The target was a bacterial protein of the GYD family, or possibly a single domain of it, and the binder was a minibinder of 63 residues.

Target sequence: MFRYLTLIQFTDQGARNVDNSLQRASDFGKSVSDAGGKLVSQVWTVGQYDGCVVFETPDEATGSALLVKLAKDGNVRTQTMRCYDNEEFADILKVVS

Starting binder sequence: SDAQDKALVKAGIVLLERGKSESNRDFAREALSIARESGFQETSEENRELFEKLEKLIEEAES

In silico complex, binder last:
Amino acid sequence: MFRYLTLIQFTDQGARNVDNSLQRASDFGKSVSDAGGKLVSQVWTVGQYDGCVVFETPDEATGSALLVKLAKDGNVRTQTMRCYDNEEFADILKVVS
Amino acid sequence: SDAQDKALVKAGIVLLERGKSESNRDFAREALSIARESGFQETSEENRELFEKLEKLIEEAES
Repeated sequence: MFRYLTLIQFTDQGARNVDNSLQRASDFGKSVSDAGGKLVSQVWTVGQYDGCVVFETPDEATGSALLVKLAKDGNVRTQTMRCYDNEEFADILKVVS
Repeated sequence: SDAQDKALVKAGIVLLERGKSESNRDFAREALSIARESGFQETSEENRELFEKLEKLIEEAES
């Protein structure tokens, strides 16, 4: 599974419709599960960002497709980072050494 | 735009290949509708092939 950390900011539209934010998060979690992934964590945040999700997918294309689906309605902007656990990063170090 | 339509069509394909849930079928139908209305399938051979692939996957998901 490929793990991603996604930082979320509401757009102007997303903020005006913040009452829908709980449903939008629930829908995203279901979309991740329907695509064979796992929603690891989801929180709303205070500060520069408005939320954060950690999720896993069976491949990178599925992760990208879920992010395209999330962004389509114009309620959020995202920044996504690929995450590596200790074993995954150890394997990366073997390739570059 | 063509780039946005291509991203939507590709996302629909990827999601339907992973699972045929109601949510994925709904997204894929919407992606196909947006692409059809914009004429995406007539902008290039590549885009026509993507459009037809999504259309076929939607048909298979509904059978």

The site considered here was mostly helical. One stretch of the target supplied Ala61, Thr62, Ala65, Leu66, Val68, Lys69 and Lys72, another supplied Ser31, Asp34 and Ala35, and loops added Pro58, Asp59 and Asp73. All structures and effects on binding described below were computed, not measured.

Each variant was built on the current lead, the best design up to that point, and compared with it. The first lead was the starting design, which could not be placed on the target with confidence.

## Variant 1: V14A+S21T

V14A+S21T was disfavored by the calculation. It shortened a hydrophobic side chain in the binder's first helix and added a methyl group in the following loop. Neither design had a reliable placement, so no contact could explain the result.

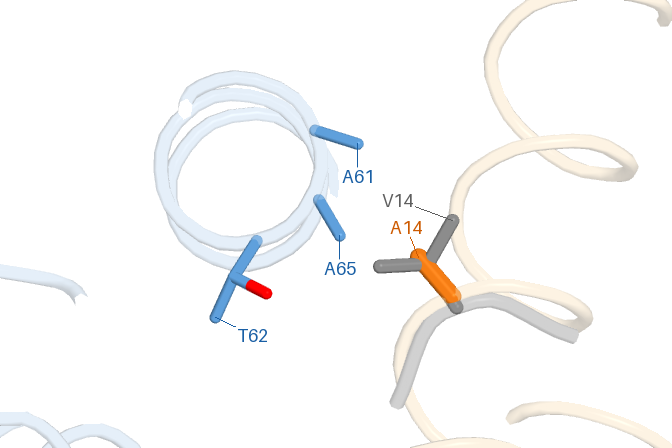
V14A with target Ala61, Thr62 and Ala65; in the close-ups, the old side chain is gray, the new one orange and target residues blue. Here and below, any dashes link polar atoms that lie close in one sampled model; the discussion ignores those that don't recur across predictions.

## Variant 2: S21K

Predicted affinity was lower with S21K. A long, positively charged side chain replaced the small serine in the binder's loop, and the binding mode remained uncertain.

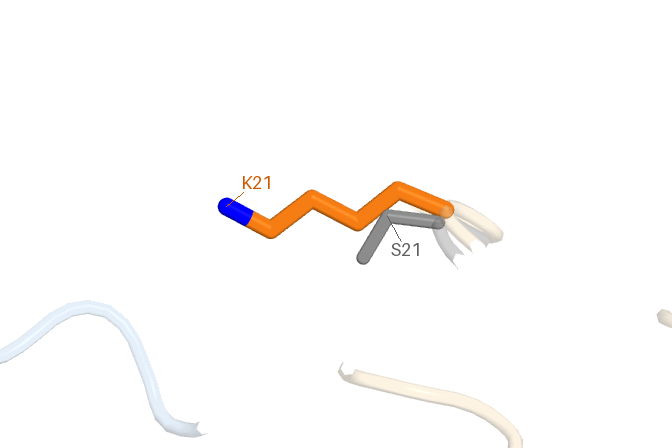
S21K, with the old binder laid onto the new pose and no target residue near enough to draw.

## Variant 3: E30A

E30A was predicted to be damaging. It removed a negative charge from the binder's second helix, but the models were too uncertain to show whether that charge had a partner.

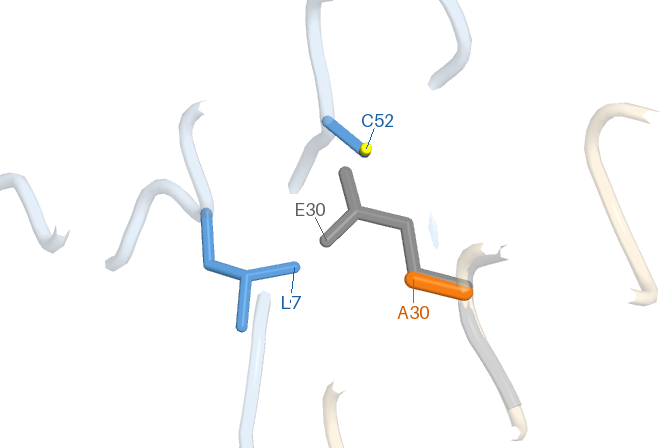
E30A with target Leu7 and Cys52, the old binder superimposed on the new pose.

## Variant 4: V14A+R18N

The V14A+R18N variant was expected to be a weaker binder. Its first helix lost both hydrophobic bulk and a positive charge. Without a dependable complex, neither loss could be tied to a contact.

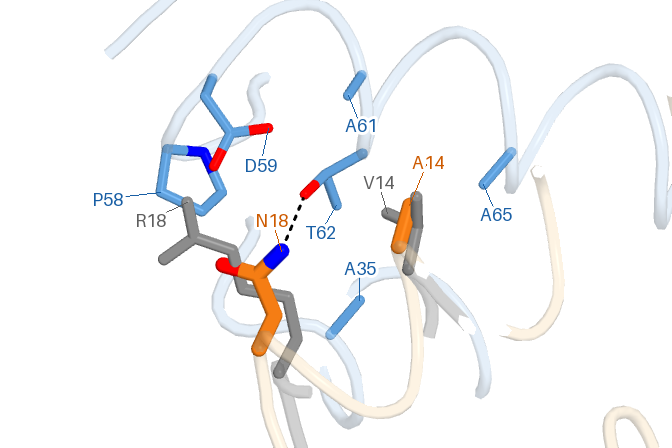
V14A+R18N with target Ala35, Pro58, Asp59, Ala61, Thr62 and Ala65.

## Variant 5: L8F+V14L

L8F+V14L lowered predicted affinity. Enlarging these hydrophobic side chains in the binder's first helix did not settle its position on the target.

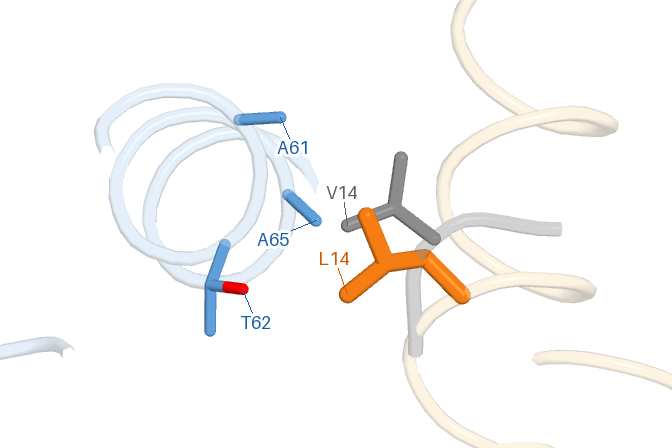
V14L with target Ala61, Thr62 and Ala65.

## Variant 6: S21T+F27Y

S21T+F27Y was disfavored in the calculation. The binder gained a branched loop residue and a hydroxyl on an aromatic ring in its second helix, while its contacts stayed unresolved.

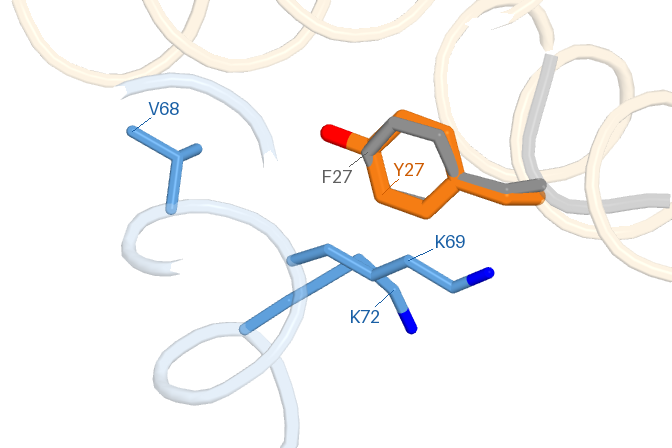
F27Y with target Val68, Lys69 and Lys72.

## Variant 7: R18N+F27I

With R18N+F27I, predicted affinity was again lower. A binder arginine became a short amide and an aromatic ring became a branched aliphatic group. No trustworthy complex emerged, and the starting design remained the current lead.

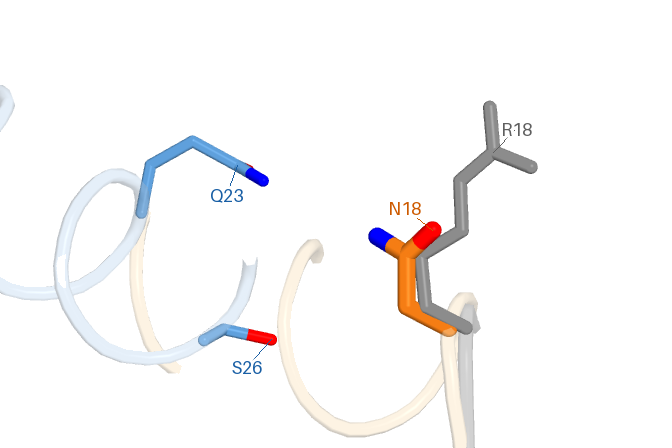
R18N with target Gln23 and Ser26, the old binder laid onto the new pose.

## Variant 8: Q4R+R25I

Q4R+R25I improved the modelled interface, and the binder could now be placed with confidence. Its new Arg4, in the first helix, hydrogen-bonded to the backbone of target Lys72, a role suited to arginine's reach and donor groups. Binder Ile25, in the second helix, made no consistent contact with the target. Arg4 offered the more direct explanation, but an indirect effect of Ile25 could not be excluded. Both mutations were carried forward.

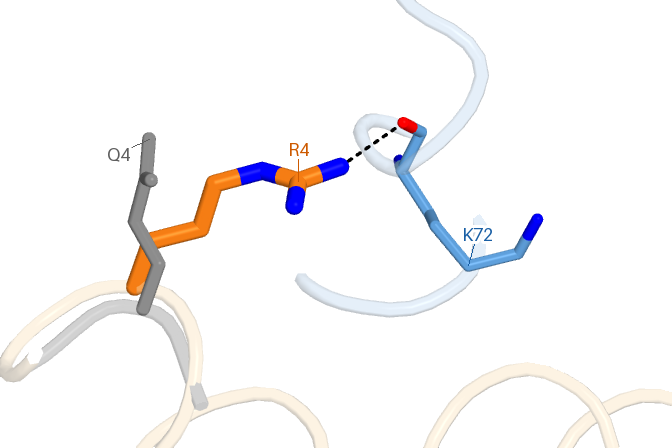
Q4R with target Lys72.

## Variant 9: L15P

L15P was predicted to be severely damaging. In the current lead, binder Leu15 rested against target Ala65, Leu66 and Lys69, whereas the variant had no reliable placement. Proline lacks both leucine's reach and a backbone amide hydrogen, so it probably removed this packing and distorted the first helix as well.

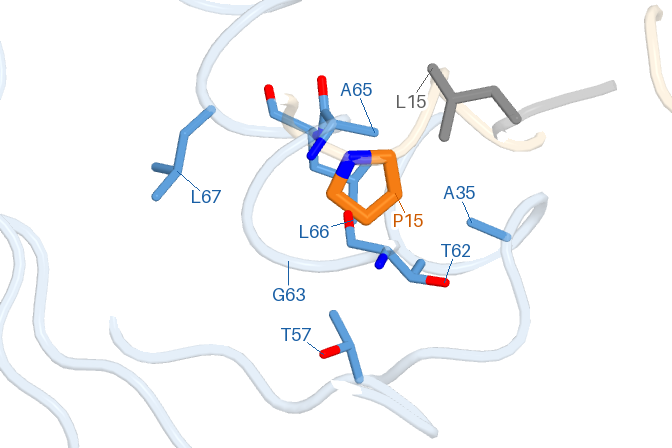
L15P laid onto the earlier design's pose, with target Ala35, Thr57, Thr62, Gly63, Ala65, Leu66 and Leu67.

## Variant 10: D5S+E30D

D5S+E30D was favored by the calculation and became the current lead. Binder position 5 had no persistent target contact before or after. In the second helix, binder Glu30 had packed against target Lys72 and formed a salt bridge with it, but also lay near the negative charge of target Asp73. The shorter Asp30 kept the interactions with the lysine without that close approach in this model. Reduced repulsion may have helped, although the mutations were not tested separately.

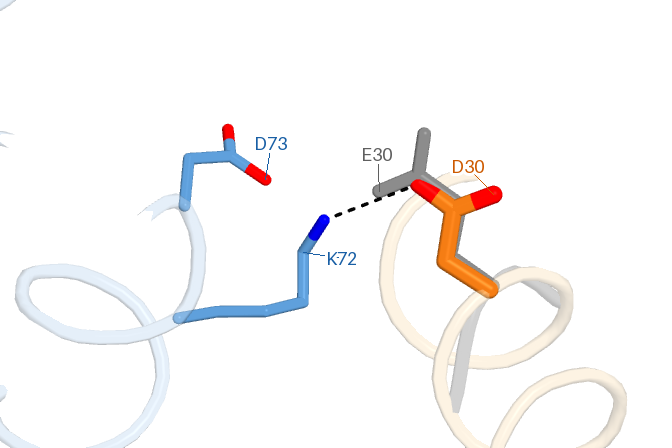
E30D with target Lys72 and Asp73.

## Variant 11: L8I

On introducing L8I, the modelled interface deteriorated. Leu8, in the binder's first helix, had lain against target Lys72, while isoleucine only grazed target Val68. Binder Asp30 also lost its packing against that lysine. Since leucine and isoleucine are isomers, the position of the branch appeared to matter more than hydrophobicity alone.

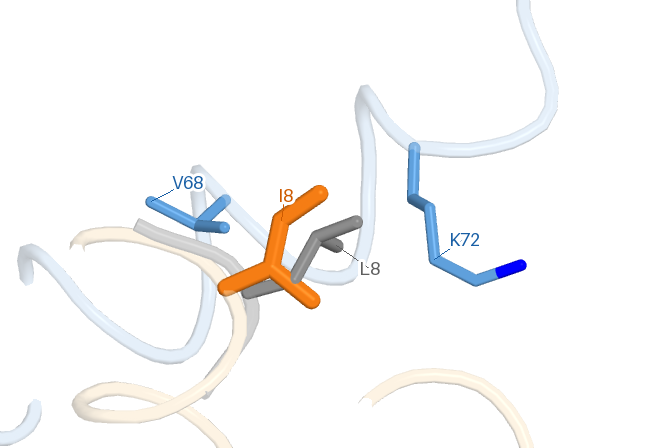
L8I with target Val68 and Lys72.

## Variant 12: L15F+F27V

The L15F+F27V variant was expected to be a much weaker binder, and its position became uncertain. Binder Leu15 had fitted against target Ala65, Leu66 and Lys69, and binder Phe27 against target Lys69 and Lys72. A ring may have crowded the first location, or valine underfilled the second; this variant could not distinguish the two.

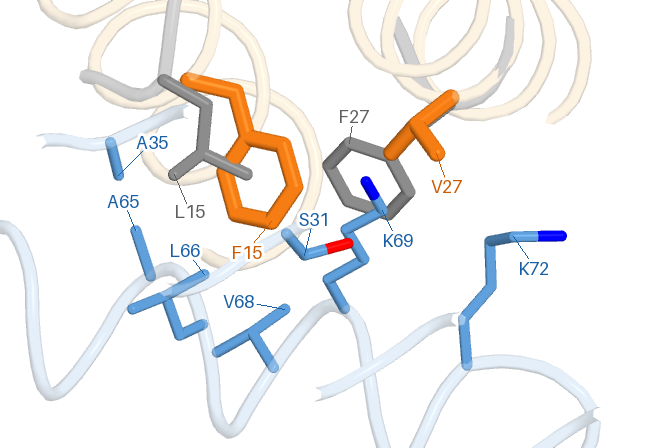
L15F+F27V laid onto the earlier design's pose, with target Ser31, Ala35, Ala65, Leu66, Val68, Lys69 and Lys72.

## Variant 13: F27I

F27I alone sharply lowered predicted affinity. Replacing the binder's ring, which had contacted target Lys69 and Lys72, was enough to leave the complex poorly defined. The flat aromatic face probably supported the hydrocarbon portions of those lysines in a way that isoleucine could not.

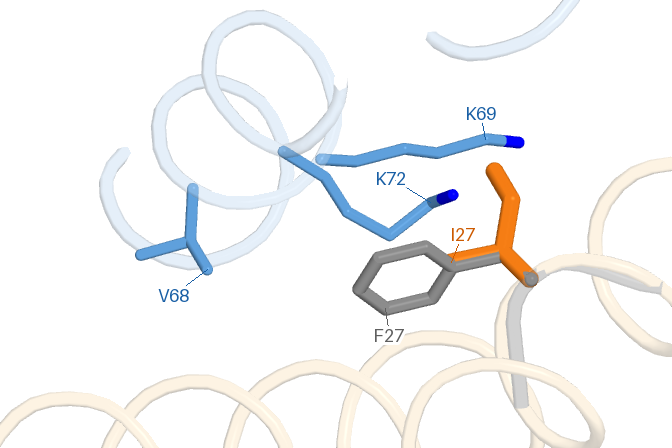
F27I laid onto the earlier design's pose, with target Val68, Lys69 and Lys72.

## Variant 14: K10R+F27Y

K10R+F27Y was strongly disfavored by the calculation, and confidence in the placement was lost. Binder Lys10 had made no stable target contact, which pointed toward the change at binder Phe27. Tyrosine's hydroxyl may have been hard to accommodate beside target Lys69 and Lys72, though K10R could also have contributed.

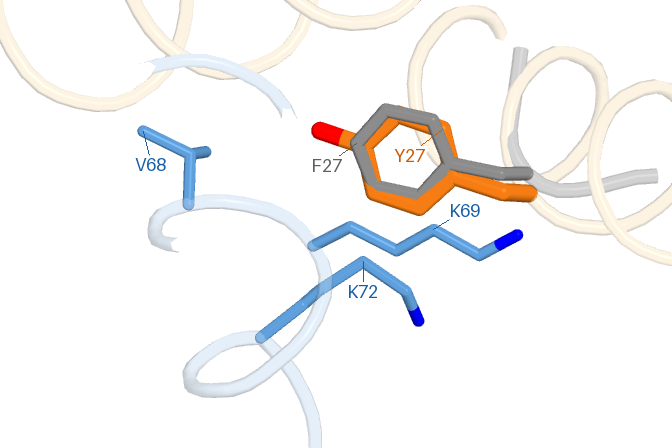
F27Y with target Val68, Lys69 and Lys72.

## Variant 15: G19S

Predicted affinity was much higher with G19S, which was kept in the current lead. Gly19, in the binder's loop, had only brushed target Asp34, whereas serine packed against it. A small polar side chain plausibly filled a gap beside this acidic residue, and replacing glycine may also have stiffened the loop.

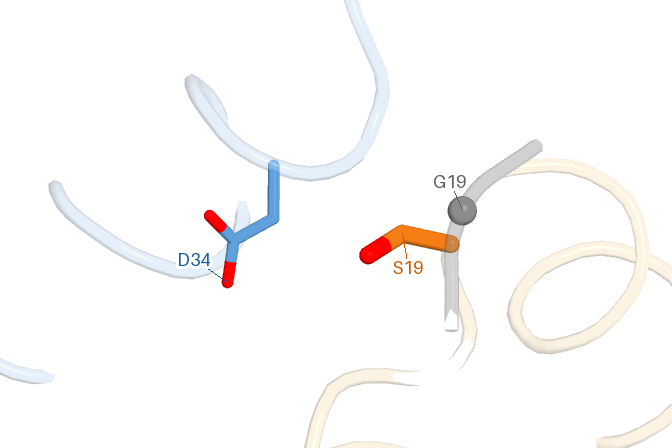
G19S with target Asp34.

## Variant 16: A11F+S23E

With A11F+S23E, the modelled interface deteriorated greatly, leaving no dependable binding mode. Binder Ala11 had sat against target Ala65 and Val68, where a phenyl ring probably had too little room. Binder Ser23 had hydrogen-bonded to target Lys69, and glutamate, despite its complementary charge, may have been too long to do so. Either mutation could have been responsible.

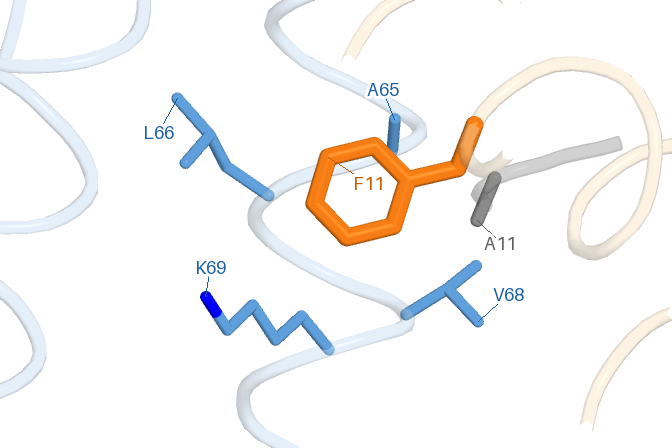
A11F with target Ala65, Leu66, Val68 and Lys69.

## Variant 17: S23A+S38D

S23A+S38D was predicted to be damaging. Lacking a hydroxyl, binder Ala23 lost the hydrogen bond to target Lys69 and kept only marginal contact with it. Binder position 38 had no regular target partner in either form. The missing hydrogen bond was thus the likelier cause, and new packing of binder Leu8 against target Val68 did not offset the decline.

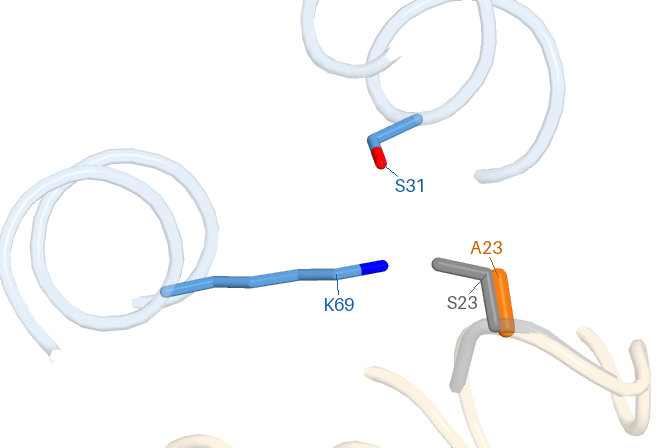
S23A with target Ser31 and Lys69.

## The final design and the preferences of the site

The best design was variant 15, carrying Q4R+D5S+G19S+R25I+E30D. It had a confidently modelled interface and was expected to be a much stronger binder than the starting design.

Final binder sequence: SDARSKALVKAGIVLLERSKSESNIDFARDALSIARESGFQETSEENRELFEKLEKLIEEAES

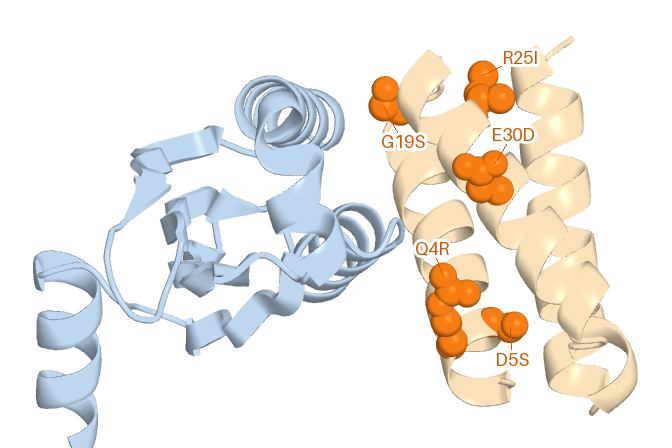
The whole final complex, with the target in pale blue, the binder in pale orange and side chains that differ from the start as orange spheres.

The predictions favored a closely fitted hydrophobic face on the binder's first helix. Binder Leu8 met target Lys72, the small Ala11 met target Ala65 and Val68, Val14 met target Ala61, Thr62 and Ala65, and Leu15 met target Ala65, Leu66 and Lys69. From the binder's second helix, Phe27 added an aromatic surface against target Lys69 and Lys72.

Around this core, the favored side chains were polar. Binder Arg4 reached the backbone of target Lys72. Binder Arg18 formed a salt bridge with target Asp59, hydrogen-bonded to target Thr62 and lay against target Ala35 and Pro58. Binder Ser19, the only gain traced to a single mutation, adjoined target Asp34, while binder Ser23 and Asn24 hydrogen-bonded to target Lys69. Binder Asp30 paired with target Lys72, although in the final model it lay near target Asp73, so shortening the side chain had not reliably removed that repulsion.

The calculations argued against proline at binder position 15 and isoleucine at positions 8 and 27. Less directly, paired mutations argued against phenylalanine at 11 or 15, valine or tyrosine at 27, and alanine or glutamate at 23. Overall, the predictions favored nonpolar side chains of matching size and shape along the target helix, bordered by polar partners for its lysines and aspartates.